Designing a nanobody against a Streptomyces RidA family protein

Our target is a RidA family protein from Streptomyces, possibly a single domain of it: MSDAVRRVQSGSPWEEVFGFARAVAAGDRVVVGGTTSFKGTVLYGEGDPYEQTRVAIDSALAAIAEFGLGPESVIVTRLILTHARDVDAAGRAHQEVFGSVRPVMTLSVVSGFVDPRILVEVELEAYRGESA

Our starting nanobody, numbered sequentially along the chain, is: QVQLVESGGGLVQPGGSLRLSCAASGFSISDNLMGWYRQAPGKQRELVARFFRGIKPKYADSVKGRFTISGDNAKNTVYLQMNSLKPEDTAVYYCNAARALTSSYIDYEDYWGQGTQVTVSS

Backbone model:
Amino acid sequence: MSDAVRRVQSGSPWEEVFGFARAVAAGDRVVVGGTTSFKGTVLYGEGDPYEQTRVAIDSALAAIAEFGLGPESVIVTRLILTHARDVDAAGRAHQEVFGSVRPVMTLSVVSGFVDPRILVEVELEAYRGESA
Amino acid sequence: QVQLVESGGGLVQPGGSLRLSCAASGFSISDNLMGWYRQAPGKQRELVARFFRGIKPKYADSVKGRFTISGDNAKNTVYLQMNSLKPEDTAVYYCNAARALTSSYIDYEDYWGQGTQVTVSS
Repeated sequence: MSDAVRRVQSGSPWEEVFGFARAVAAGDRVVVGGTTSFKGTVLYGEGDPYEQTRVAIDSALAAIAEFGLGPESVIVTRLILTHARDVDAAGRAHQEVFGSVRPVMTLSVVSGFVDPRILVEVELEAYRGESA
Repeated sequence: QVQLVESGGGLVQPGGSLRLSCAASGFSISDNLMGWYRQAPGKQRELVARFFRGIKPKYADSVKGRFTISGDNAKNTVYLQMNSLKPEDTAVYYCNAARALTSSYIDYEDYWGQGTQVTVSS
């Protein structure tokens, strides 16, 4: 394993199959893969896009915490929704966590996920740097 | 409803061959990570072979060169060809599907068959 790049795995067997990691830290930069409100096989916040967004963000933040970073280090978020009507709920959840951090945010609406109960998926990227 | 039904187990002498089948319903084997696991009495369940179409299969070291996993998409069935069988291959063999829940493939579910007994003895 290179001292310059560190990888964290989630335990999914698909990681080996497709050759990917849960999160990657390269120098000052950490990138976290798509995250839902699943913990194991349990989906938190069924029917509740606000709760799904909060749990997904919390889980993605836990991944960057493996590298010693917190919400203040997040520079990019991507919110991937299945319904345009859920924008207000997802946006509110994002504002509550990141309102004072203000990462670049992109929100998109897709046709769906394999499990249709998933309303929100989150990606994020963090950077180890001085705040303000 | 998702089902995995194994067949083809039995009693065989050392050096013999068996072909296990796993008929899947409720999903397509081509869209899922399919595998065979085995469990001998008093031991943990262990991976024997797994594959996803278009990617080189993975085998346990103890079976490399003797076992071959394959699939037939038209029949929605996964096979395990077991050659040069040894007494240590004796176990219940389980078919498994790891189904991705999201496009990130981090979230997934396991589905298991009921198992089929393979016994290798003289």

Every structure and binding outcome here comes from computation, and none has been measured.

Once L33E and S104T are made, the binder is predicted to grip the target far more loosely than the running best, our starting design. In CDR1, Leu33 lies against the target's Pro13, Trp14 and Val17, and in CDR3, Ser104 hydrogen-bonds to the backbone of the target's Gly34. The variant cannot be placed reliably, so we can only suspect that a charge on a greasy patch, or a branch near that backbone, is costly.

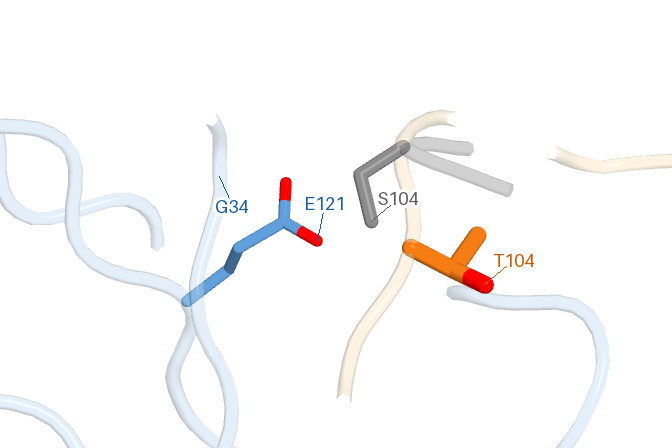
S104T near the target's Gly34 and Glu121, with the variant laid onto the earlier pose, the old side chain gray, the new one orange and target residues blue. Each close-up shows one of several predicted models, with close polar atoms joined by dashes; a bond that most other predictions lack is treated as absent in the text.

Versus the running best, the variant with R99T and S104Y is predicted to bind worse. The binder's Arg99 only grazes the target's Trp14, while tyrosine puts a large ring where serine nestled against Gly34. Crowding is plausible, but the pose is again too uncertain to tell.

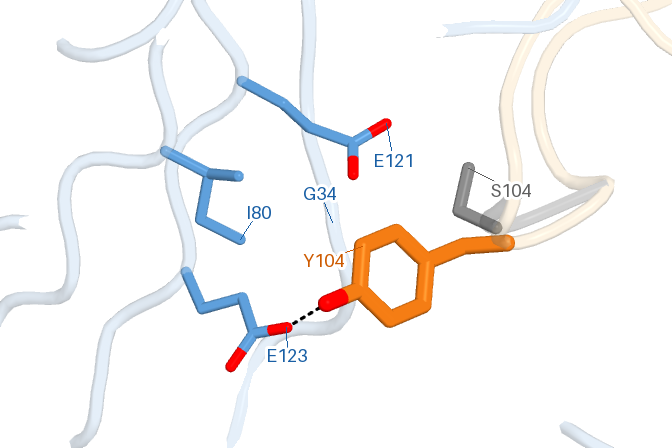
S104Y with the target's Gly34, Ile80, Glu121 and Glu123.

With L33Y and F52L, the variant's predicted affinity decreases. Leu33 and CDR2's Phe52 together cover the target's helix from Pro13 to Phe18. Enlarging one and shrinking the other may spoil that fit, though we have no dependable pose to check.

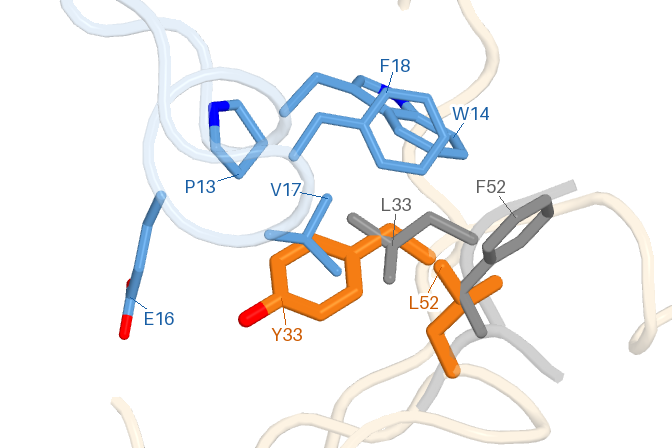
L33Y and F52L with the target's Pro13, Trp14, Glu16, Val17 and Phe18.

After D31I and K58R, the binder is expected to bind about as before, and we keep the starting design. Position 31 in CDR1 only brushes the target's Trp14 either way. Arg58, like the lysine it replaces, forms a salt bridge with the target's Glu16, suggesting that either positive side chain serves.

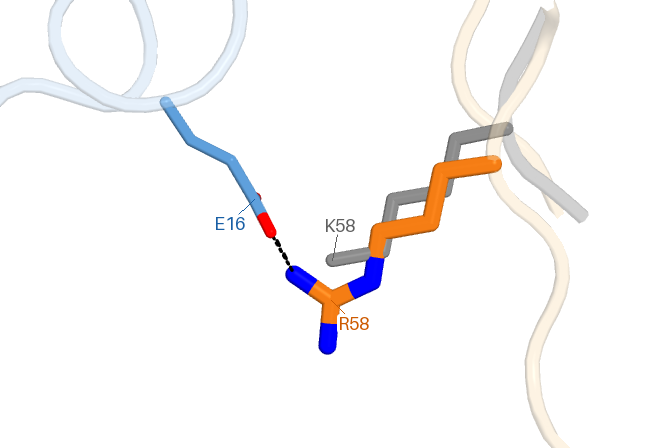
K58R with the target's Glu16.

With A98N and T102I, both in CDR3, predicted binding weakens. Ala98 hydrogen-bonds to the target's Trp14 through its backbone. Asn98 also bonds to Trp14, and the binder's Ala100 now leans on that ring. But Ile102 keeps only the target's Ile118, losing threonine's contact with Thr36, and the binder's Ile55 leaves Phe18. Those losses may outweigh the gain.

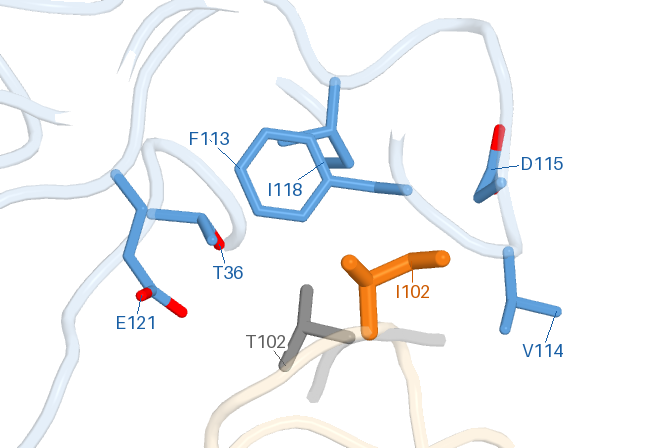
T102I with the target's Thr36, Phe113, Val114, Asp115, Ile118 and Glu121.

If we introduce L33I and R50V, we expect looser binding. Ile33 touches the same target residues as leucine. In CDR2, however, Arg50 forms a salt bridge with the target's Glu16, and the short, neutral valine makes no lasting contact. The missing charge pair is the likelier cause, even though Ala100 again reaches Trp14.

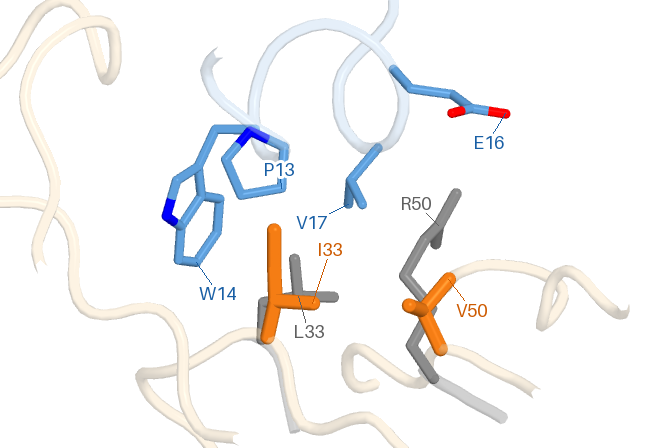
L33I and R50V with the target's Pro13, Trp14, Glu16 and Val17.

Once A98N and E109I are made, the binder is predicted to grip more tightly, and this becomes the running best. Asn98 hydrogen-bonds to the target's Trp14 and adds contact with Pro13. The binder's Ala100 settles against Trp14, although Ile55 lets go of Val17. In CDR3, Ile109 rests on the target's Thr41 as glutamate did, but without a charge. A98N has now appeared in both a loss and a gain, so its partner matters, and we cannot credit it alone.

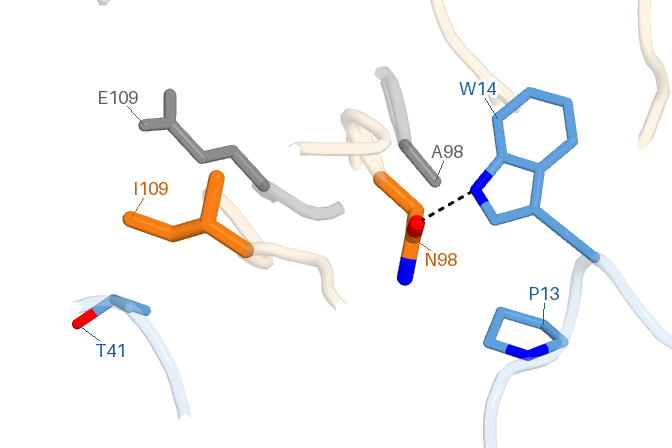
A98N and E109I with the target's Pro13, Trp14 and Thr41.

Versus the running best, the variant with T102Y and Y108Q is predicted to bind far worse. Thr102 sits among the target's Thr36, Phe38 and Ile118, whereas tyrosine merely skims Val114, perhaps because it cannot fit that niche. Gln108 keeps the target's Ser12 but loses the contact that the old ring made with Pro13. The binder's Ile55 and Ser104 also lose packing.

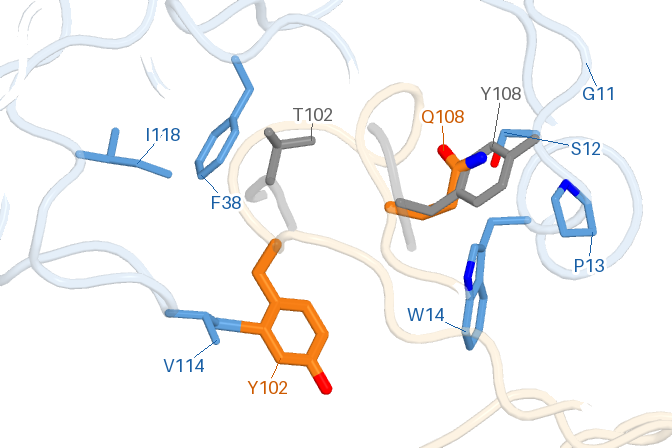
T102Y and Y108Q with the target's Gly11, Ser12, Pro13, Trp14, Phe38, Val114 and Ile118.

With F52Y and I109L, the variant's predicted affinity decreases. Tyr52 keeps the target's Trp14 and Phe18 and adds Val17, while Leu109 still meets Thr41. Elsewhere, CDR3 gains hydrogen bonds to the target's Asp115 and Thr36, but the binder's Ile55, Leu101 and Thr102 each lose some packing. A hydroxyl may be unwelcome on the hydrophobic helix face, though these mixed changes settle little.

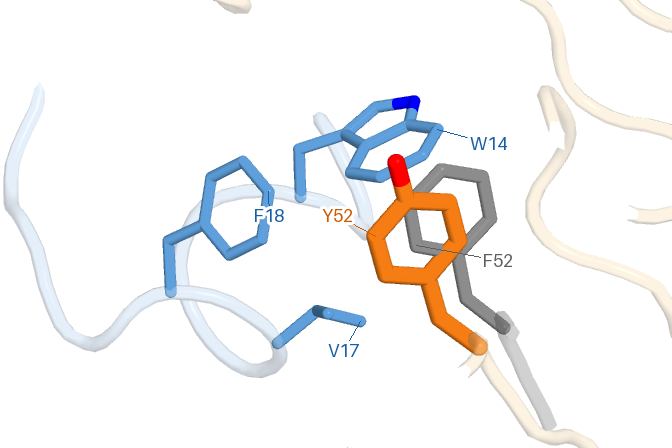
F52Y with the target's Trp14, Val17 and Phe18.

After S104N and I106F, the binder is predicted to bind more loosely. Asn104 preserves the hydrogen bond to the target's Gly34. Its CDR3 neighbor Ile106 lies on the target's Ser10 and Arg22, and phenylalanine trades Ser10 for a wider patch including Glu15, Phe20 and Ala21. The binder's Ser103 also gains a hydrogen bond to Glu121. The contacts do not explain this loss, a reminder that touching more need not mean fitting better.

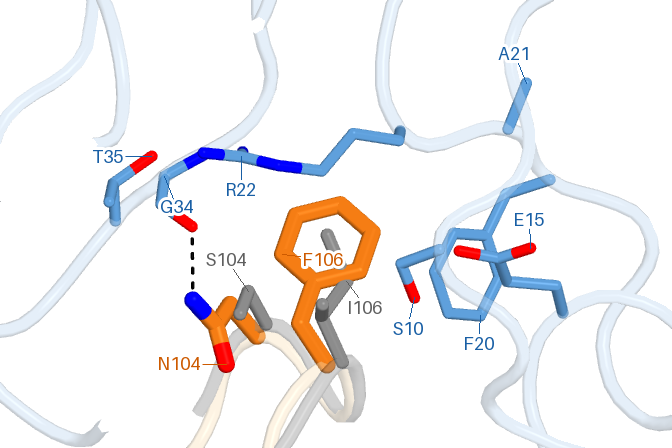
I106F and S104N with the target's Ser10, Glu15, Phe20, Ala21, Arg22, Gly34 and Thr35.

With L33I and N98L, predicted binding weakens sharply. Ile33 again keeps leucine's partners. Leu98 still touches the target's Pro13, but its side chain cannot hydrogen-bond, and the bond to Trp14 disappears. That is a plausible cause, although the binder's Leu101 and Thr102 also lose packing as CDR3 finds new hydrogen bonds elsewhere.

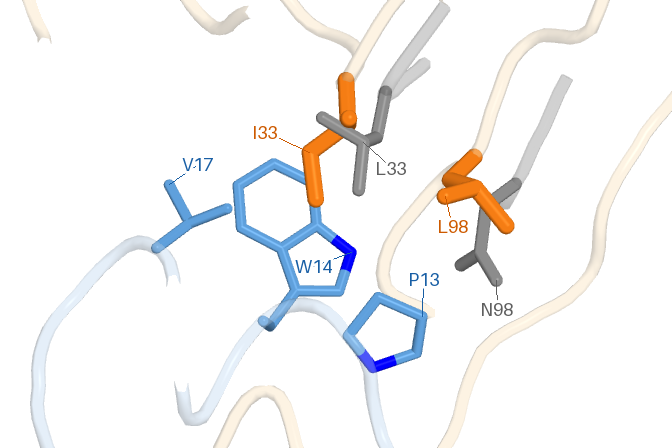
L33I and N98L with the target's Pro13, Trp14 and Val17.

If we introduce I55M and S104F, we expect much looser binding. In CDR2, Met55 adds the target's Val17 to the existing Phe18 contact. Phe104 loses the hydrogen bond to Gly34 and presses a nonpolar ring against the target's acidic Glu121 and Glu123. The binder's Thr102 comes away from Thr36 and Ile118, and Ile109 from Thr41, suggesting that the bulk disturbs the loop.

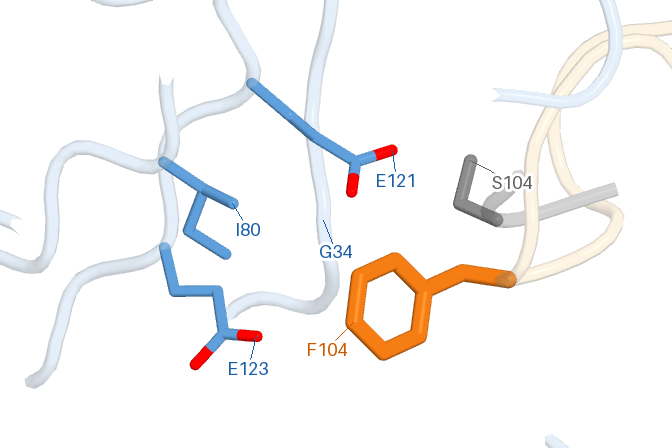
S104F with the target's Gly34, Ile80, Glu121 and Glu123.

Once R50W and T102F are made, the binder is predicted to grip far more loosely. Trp50 lies against the target's Glu16 and Val17 but cannot replace arginine's salt bridge. Phe102, much like tyrosine earlier, abandons Thr36, Phe38 and Ile118 for Val114. The binder's Ile55, Leu101 and Ser104 lose packing too. Either substitution could be responsible.

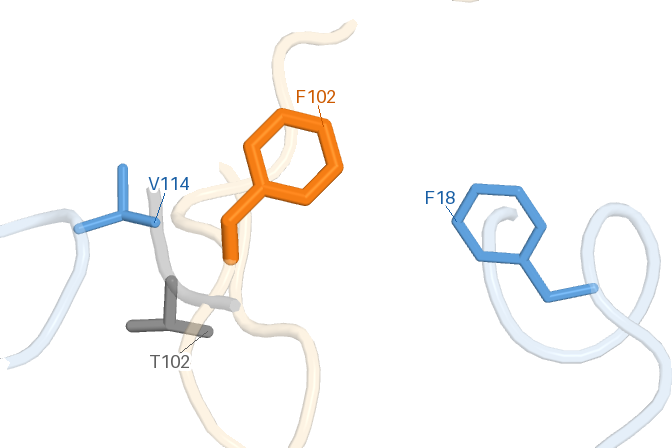
T102F with the target's Phe18 and Val114, the old binder laid onto the new pose.

Versus the running best, the variant with Y105F and D107N is predicted to bind better, and we carry both CDR3 substitutions forward. Phe105 keeps tyrosine's backbone hydrogen bond to the target's Ser12 and its place among Trp14, Phe18 and Phe20, aromatic surroundings that may suit a ring without a hydroxyl. Asn107 stays on the target's Phe38, sheds a charge and adds a hydrogen bond to the Gly40 backbone. The binder's Ile55 also regains Val17. We cannot separate the two contributions.

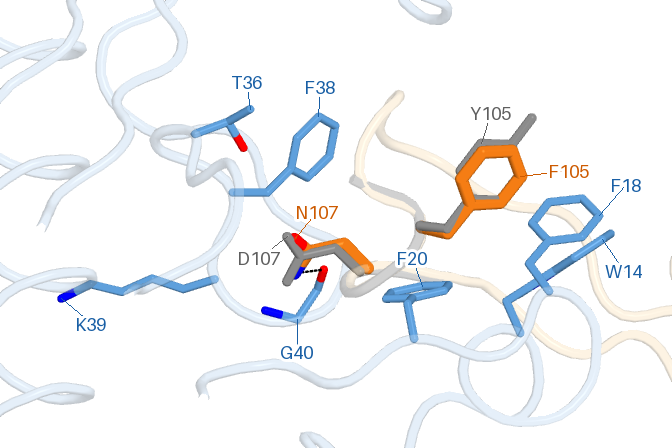
Y105F and D107N with the target's Trp14, Phe18, Phe20, Thr36, Phe38, Lys39 and Gly40.

With F52M and N98L, the variant's predicted affinity decreases steeply. Met52 still reaches the target's Trp14 and Phe18, though with a flexible chain in place of a flat ring. Leu98 again forfeits the hydrogen bond to Trp14, and the binder's Leu33 slips off Pro13. Both Leu98 variants fare badly, which points toward that bond without isolating it.

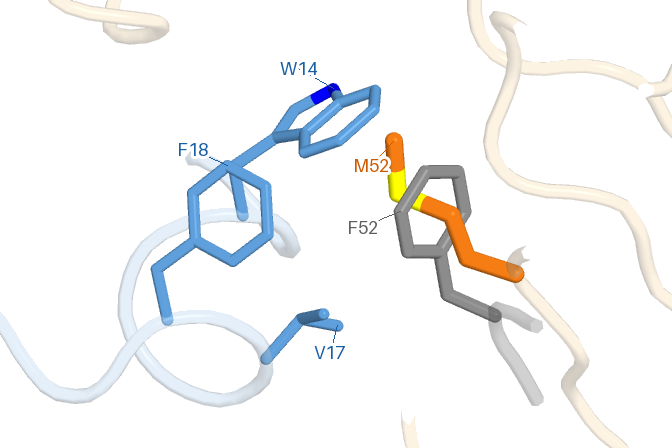
F52M with the target's Trp14, Val17 and Phe18.

Our best design overall therefore carries A98N, Y105F, D107N and E109I. It is predicted to bind far better than the start, with moderate confidence in the modelled interface.

Its sequence is: QVQLVESGGGLVQPGGSLRLSCAASGFSISDNLMGWYRQAPGKQRELVARFFRGIKPKYADSVKGRFTISGDNAKNTVYLQMNSLKPEDTAVYYCNANRALTSSFINYIDYWGQGTQVTVSS

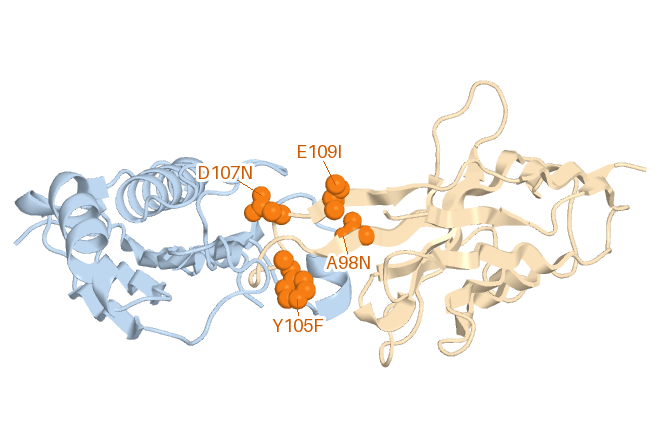
The whole final complex, with the target pale blue, the binder pale orange and the side chains that differ from the start as orange spheres.

So what does this target want? Substitutions always come in pairs here, so each preference is an inference. The predictions favor covering the target's Pro13, Trp14, Val17, Phe18 and Phe20 with the binder's hydrophobic Leu33, Phe52, Ile55 and Phe105, with Tyr108 against Pro13 and Asn98 hydrogen-bonding to Trp14. They favor positive charges facing the target's Glu16: arginine at binder position 50, and lysine or arginine at 58.

Along CDR3, they favor a small, polar Thr102 by the target's Thr36 and Phe38, Ser104 against Gly34, Ile106 by Arg22, and neutral Asn107 toward Gly40. Neutral Ile109 belongs to an improving pair, though its Thr41 contact is not evident in the final model. The predictions argue against bulk at binder positions 102 and 104, leucine at 98, losing the charge at 50, and replacing Leu33 or Phe52, even where a replacement keeps or adds contacts.